The target was bacterial phosphopantetheine adenylyltransferase.

Target sequence: MKIAVYPGSFDPITKGHLDIIERATKVFDKVIVCVMVNSSKNYLFTCKERVEMINECLNGMEKVEVDSYDGLLIDYVRMRNSNIIVKGLRAFLDFEYEFQMALTNKHLDNEIETFFMITSNKHSYISSTLVKELVKYQGDVSDFIPKNVENAIHKKYEEGCKK

Starting binder: MSELERLKRLLELVYLVYVSWFEDEEDRAEFRRLGERAKAAKSLGEVAEIAREIIELLERAIPKMGNPIHRAQARSLLEFMRQFYEYAKELAQ

Here is the predicted structure of the unmutated complex.
């Protein structure tokens, strides 16, 4: 049984992330989508909110589990009986950073490997940062995120605007 | 950093990240030789040629891989190298 861990902030999850998850299930027997906690970052959504939104998006996908973890990624991967980290590559700018991270993780635990998936052209422009920026300026994000996520992010920015 | 230096660095990172995914020792040795040529490259044309040779190596290696996860990773690298090659070739013009 080959288990892969797909880590990320998912703040929020996007159609680009969902594309990677779906394609990973064609390679691995199980995919764990893991919301990583980083206390030094300001998130739009709480960890609980992010896990809930991802679960809603993935309802009915038997090969996928959603989890969260506060700690070192490599420790989590081993705890879940995996040695595979899945990462998406969207553009050339992603490559250098992601390749360096893969080498760092391999240095810390030489049995850990990083499996890269190249995003399709139609999803290569999607990021959580772009989505948040578009919503701030009242742009249409329906092509980039699932409907449940769109509803949630709209409510977040309306609440913030009311102060 | 120049575009030549950036692309050479990317090829070095490609070698370091992906060498462990080759199953066949002769293919792994050829990949290492191409990584060494990348360090010595002095032009974008040389970088593009090295990228083309990596593509050809992957096309030969993938059918020989017994592990389906290794094959999937190698196919992902092949797609990346094809984009890299076209980019390097355009810059070399």

All structures and binding changes described here were computed, not measured in the lab.

The first trial was Arg6→Lys + Val14→Ala + Leu16→Gln + Asn67→Asp. On the binder's first helix, Arg6 grazed target Glu96, Val14 met Phe99 and Leu16 met Leu103; loop residue Asn67 had no steady partner. The complex was predicted to form more readily, and this variant became the reference. Ala14 and Gln16 kept those contacts, Lys6 and Asp67 made none, and binder Arg9 gained a hydrogen bond to target Gln100. A smaller residue 14 may have let the helix settle closer.

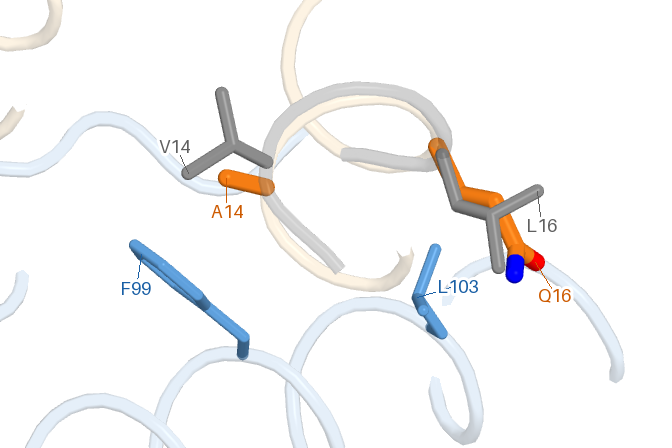
Val14→Ala and Leu16→Gln by target Phe99 and Leu103, with old side chains gray, new ones orange and target residues blue. Dashes in these pictures mark polar contacts in a single prediction; some don't hold up in repeat predictions, and the text doesn't count them.

Next came Arg9→Asn + Leu13→His. Arg9 had a salt bridge to target Glu96 besides its bond to Gln100, and Leu13 lay against Glu96 and Phe99. Predicted affinity fell relative to the reference. His13 hydrogen-bonded to Glu96 and reached Leu103, but Asn9 only brushed Glu96. Short, neutral asparagine probably could not replace arginine's reach and charge.

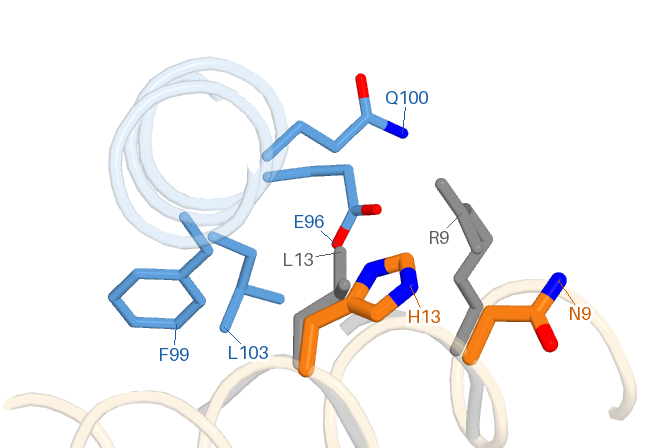
Leu13→His and Arg9→Asn by target Glu96, Phe99, Gln100 and Leu103.

The third trial was Leu7→Phe + Arg9→Lys + Ala14→Val + Gln73→Met. Leu7 touched target Phe92, Arg9 held Glu96 and Gln100, and Ala14 met Phe99. Gln73, on the fourth helix, hydrogen-bonded to the target backbone at Thr114 and Phe116. The modelled grip was looser than before. Lys9 kept only the salt bridge, Phe7 lost Phe92, and Val14 hardly reached Phe99. Met73 lay against the strand but could not supply an amide's hydrogen bonds, one plausible cost among several.

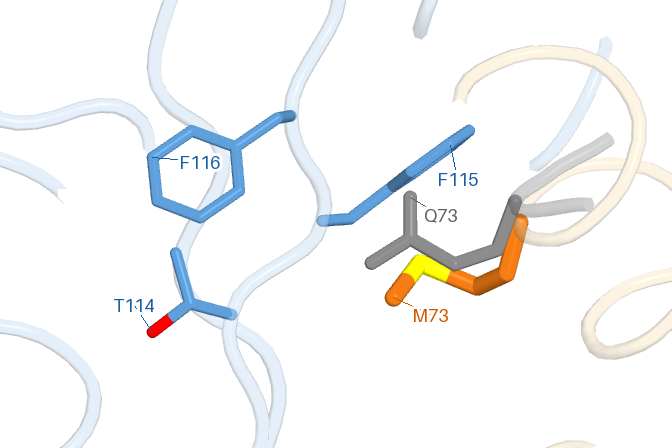
Gln73→Met by target Thr114, Phe115 and Phe116.

Arg9→Tyr + Glu79→Asp changed the partner of target Glu96 and Gln100, and a fourth-helix residue resting on Ile118. The complex was expected to form less readily. Tyr9 preserved the Gln100 bond without the salt bridge, and the shorter Asp79 scarcely reached Ile118. With the lysine result, this suggested that arginine's value lay in making both interactions.

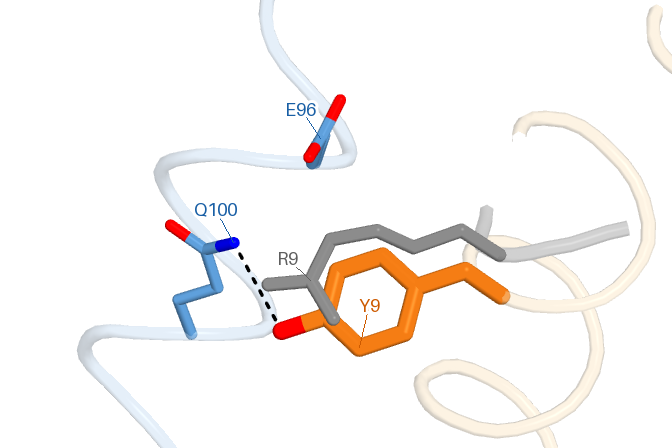
Arg9→Tyr by target Glu96 and Gln100.

In Arg9→Glu + Leu13→Asp + Phe84→Asn + Tyr87→Ser, the first two positions had faced target Glu96, while the fourth-helix aromatics covered Phe92, with Tyr87 also on Leu93. Computed affinity dropped sharply, and no reliable binding arrangement emerged. The new acids probably repelled Glu96, while the small polar residues would have left Phe92 uncovered.

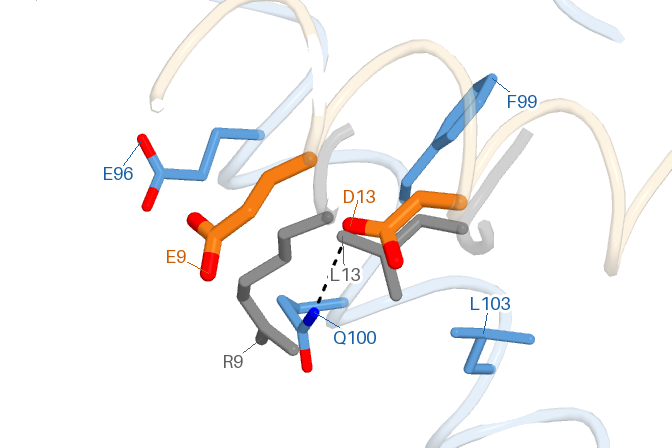
Leu13→Asp and Arg9→Glu by target Glu96, Phe99, Gln100 and Leu103.

The sixth trial was Val17→Leu + Arg32→Lys + Ser76→Thr + Phe84→Tyr. Val17 contacted target Phe99, Leu103 and Phe116, Ser76 bonded to the Phe116 backbone, and Phe84 met Phe92; Arg32 had no partner. The predicted grip was about as tight as before, so the reference stayed. Leu17 traded Phe116 for Ala102, Thr76 kept the bond and added contact with Phe116 and Ile118, and Tyr84 stayed on Phe92. These conservative swaps seemed to preserve the essential chemistry.

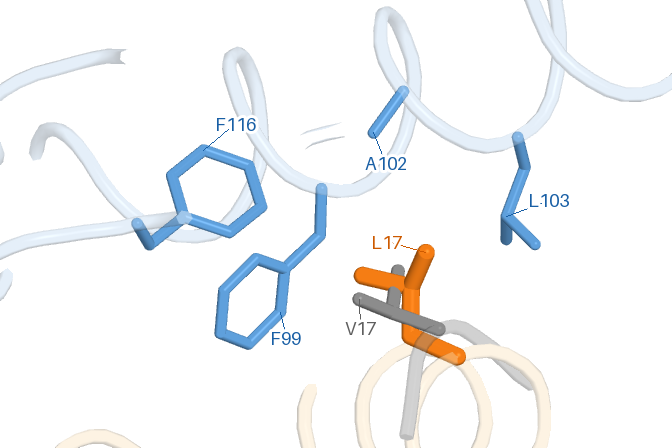
Val17→Leu by target Phe99, Ala102, Leu103 and Phe116.

Leu10→Asn + Ser20→Leu + Glu79→Tyr + Phe84→Leu followed. Leu10 nestled among target Phe92, Phe95, Glu96 and Phe99, Ser20 skimmed Lys106 and Glu113, and Glu79 and Phe84 touched Ile118 and Phe92, respectively. The complex was predicted to form less readily. Tyr79 added Phe95 and Leu84 kept Phe92, but Leu20 found no partner, Asn10 made only glancing contact, and binder Ser76 lost its backbone bond. A polar amide was probably a poor filling for that aromatic pocket.

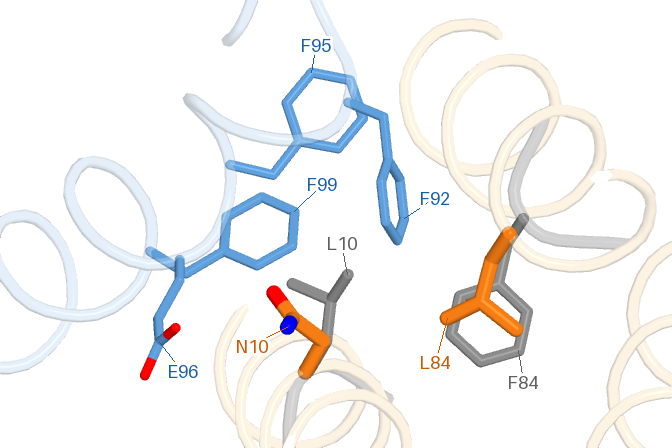
Leu10→Asn and Phe84→Leu by target Phe92, Phe95, Glu96 and Phe99.

Then came Val17→Ala + Ser20→Ala + Trp21→Ala + Ala72→Glu. Val17 sat in the target's Phe99 and Leu103 patch, Ser20 and Trp21 lay by Glu113, and Ala72 fitted against Val27 and Phe115. Modelled affinity was much lower, with no trustworthy placement of the binder. The alanines removed contact surface, and Glu72 likely forced a charge into a snug nonpolar spot.

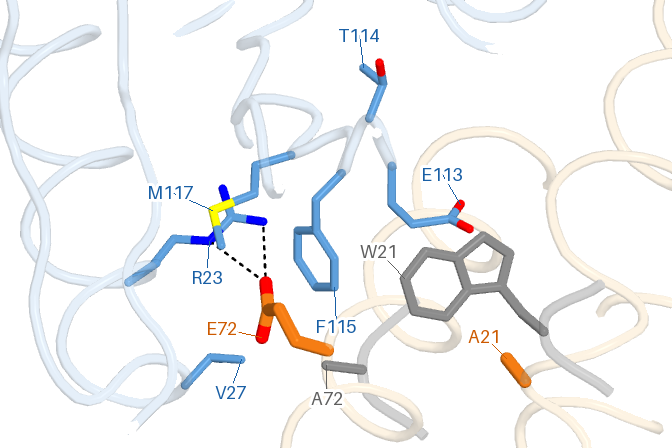
Ala72→Glu and Trp21→Ala by target Arg23, Val27, Glu113, Thr114, Phe115 and Met117.

The ninth trial was Arg9→Asn + Leu10→Ile + Val17→Met + Ile69→Gln. The first three lined the target helix carrying Glu96 and Phe99; Ile69 touched Lys2, Val27, Phe28 and Phe115. The expected grip was far looser, and the complex could not be modelled with confidence. Losing the salt bridge while putting a polar residue on a greasy patch may have compounded the damage.

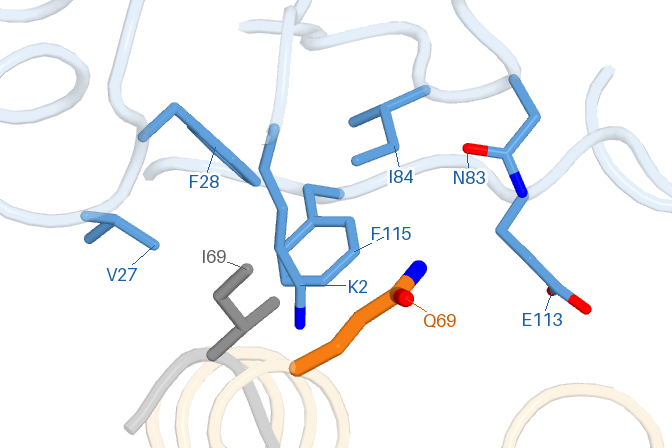
Ile69→Gln by target Lys2, Val27, Phe28, Asn83, Ile84, Glu113 and Phe115.

Val17→Leu + Leu58→Val + Ile69→Val + Tyr87→Glu revisited the residues on the target's Leu103 and Phe28 patches. Tyr87 had touched Phe92 and Leu93, while Leu58, on the third helix, had no target contact. The complex was computed to form more readily, making this the reference. Leu17 added Ala102 while keeping Phe116, and Glu87 retained Phe92. Val69 held the nonpolar patch but left Lys2, which now formed a salt bridge with binder Asp67. Trimming residue 69 may have made room for that pair; Leu17 had brought no net gain in the sixth trial.

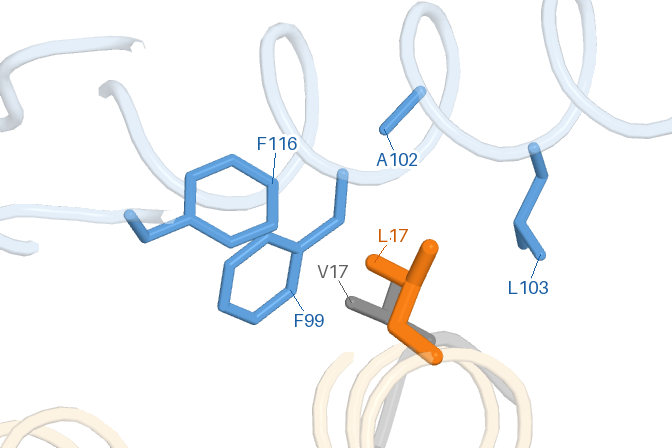
Val17→Leu by target Phe99, Ala102, Leu103 and Phe116.

In Ser76→Thr + Gln83→Met, the serine had bonded to the target's Phe116 backbone, and the glutamine had only skirted Phe92, Phe95 and Ile118. Predicted affinity rose, and both swaps entered the reference. Thr76 kept the bond and leaned on Phe116 and Ile118, although binder Leu17 and Tyr18 lost Phe116. Met83 settled against the residues glutamine had skirted. Its flexible, nonpolar chain was the likelier contributor, since Thr76 had appeared in a neutral trial, but neither swap was tested alone.

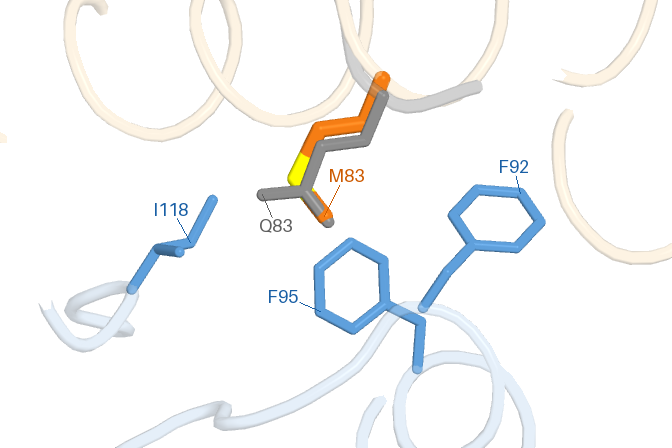
Gln83→Met by target Phe92, Phe95 and Ile118.

The twelfth trial was Glu12→Asp + Phe84→Tyr. Glu12 had no steady partner, and Phe84 rested on target Phe92. The modelled grip was essentially unchanged, and the reference stood. Asp12 made no contact and Tyr84 again met Phe92, suggesting that the extra hydroxyl mattered little.

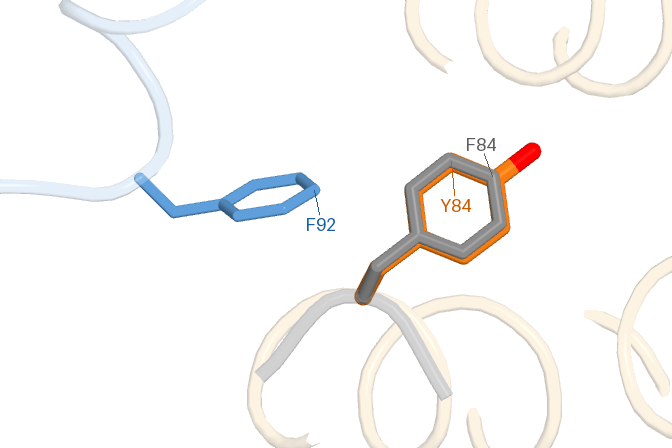
Phe84→Tyr by target Phe92.

Leu10→Asp + Tyr18→Leu + Trp21→Tyr + Phe80→Gly came next. Leu10, Tyr18 and Phe80 converged on target Phe99, with Leu10 and Phe80 also on Phe95; Trp21 touched Glu113. The complex was predicted to form far less readily, and no dependable structure resulted. Asp10 would have buried a charge beside Glu96, while Gly80 probably left a cavity and weakened its helix.

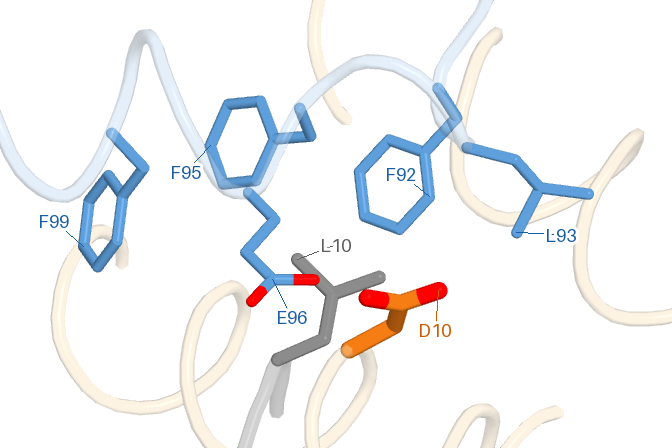
Leu10→Asp by target Phe92, Leu93, Phe95, Glu96 and Phe99.

Another trial combined Leu13→Gln + Asp67→Asn + Glu79→Leu + Phe80→Tyr. Leu13 touched target Glu96, Phe99 and Leu103, Asp67 paired with Lys2, Glu79 grazed Ile118, and Phe80 met Phe95 and Phe99. Computed affinity fell steeply. Gln13 bonded to Gln100, Leu79 engaged Ile118 and Tyr80 added Phe92, but the Lys2 salt bridge vanished and binder Leu10 and Ala14 lost Phe99. Added polarity may have disturbed the packing around that ring.

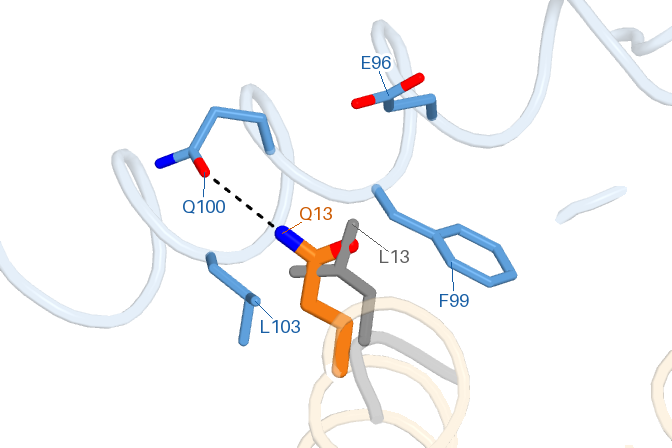
Leu13→Gln by target Glu96, Phe99, Gln100 and Leu103.

The fifteenth trial was Leu17→Ser + Asp67→Glu + Glu79→Ala + Glu87→Tyr. Leu17 covered target Phe99, Ala102 and Leu103, while the acids, in order, met Lys2, Ile118 (faintly) and Phe92. The predicted grip was much looser, with no credible docking. Ser17, too small and polar for its patch, was the main suspect, as Tyr87 had been tolerated earlier.

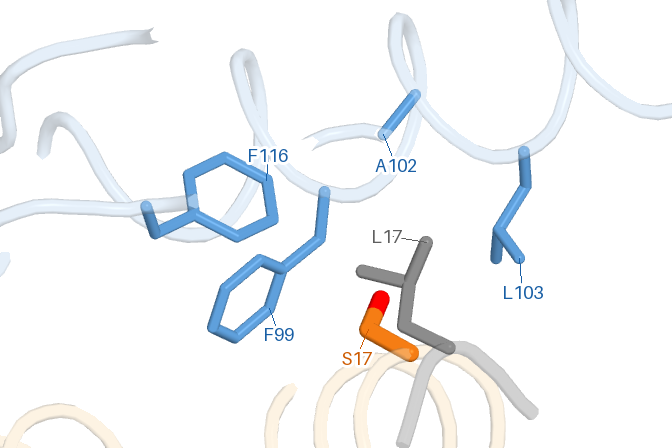
Leu17→Ser by target Phe99, Ala102, Leu103 and Phe116.

Arg75→Glu + Tyr85→Arg altered fourth-helix residues with no steady target contact. The complex was expected to form about as readily, leaving the reference in place. Neither new residue engaged the target, which probably explained the tolerance, although binder Gln73 lost its bond to target Thr114.

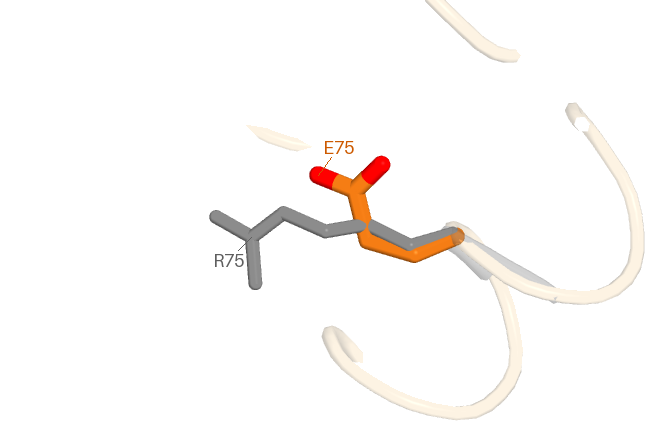
Arg75→Glu, with no target residue near enough to draw.

In Ala14→Val + Met83→Glu + Phe84→Leu + Leu91→Ala, Ala14 had touched target Phe99, Met83 had spanned Phe92, Phe95 and Ile118, and Phe84 had met Phe92; Leu91 had no partner. Modelled affinity was greatly lowered. Val14 and Leu84 kept their contacts, but Glu83 retained only Phe92, and binder Leu10 and Tyr18 lost Phe99. The charge likely suited the nonpolar site poorly, and valine may have crowded its neighbours off Phe99.

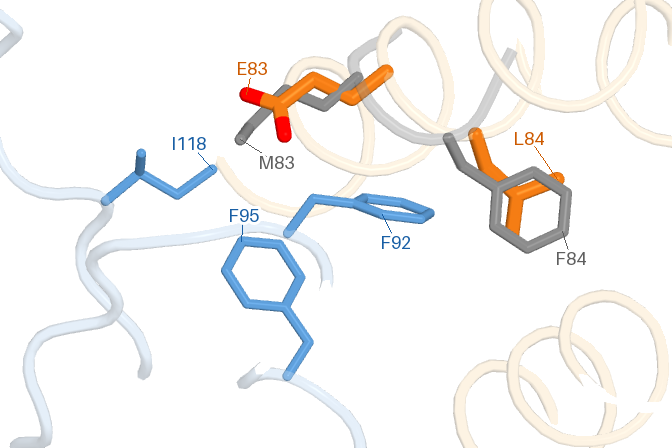
Met83→Glu and Phe84→Leu by target Phe92, Phe95 and Ile118.

The best design came from the eleventh trial and also carried the swaps of the first and tenth. It had a confidently modelled interface and was predicted to bind far better than the starting binder.

Final binder: MSELEKLKRLLELAYQLYVSWFEDEEDRAEFRRLGERAKAAKSLGEVAEIAREIIELVERAIPKMGDPVHRAQARTLLEFMRMFYEEAKELAQ

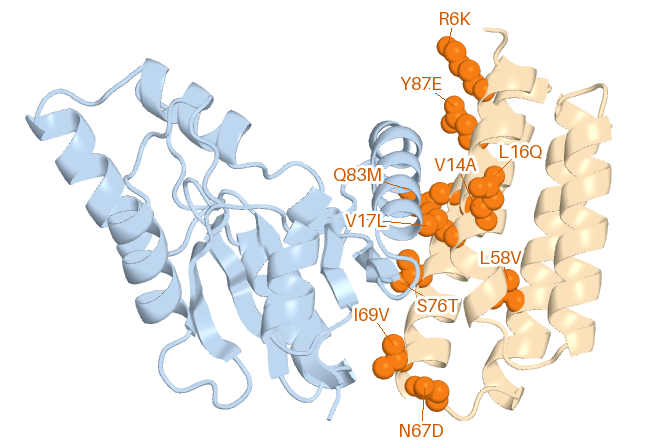
The final complex, target pale blue and binder pale orange, with side chains that differ from the start as orange spheres.

Overall, the predictions favored a nonpolar face over the target's Phe92, Phe95, Phe99, Leu103 and Ile118, built from binder Leu10, Leu13, Leu17, Phe80 and Met83, with a small residue at 14 and an aromatic at 84. Compact nonpolar residues at binder positions 69 and 72 suited the target's Val27 and Phe115 patch. The favored polar anchors were Arg9 for target Glu96 and Gln100, Asp67 for Lys2, and Gln73 and a hydroxyl at 76 for the strand backbone. Because swaps always came in groups, these individual roles remained inferences. The predictions argued against replacing Arg9, placing acids opposite Glu96, and putting polar or charged side chains in the nonpolar core, even when they offered a new hydrogen bond.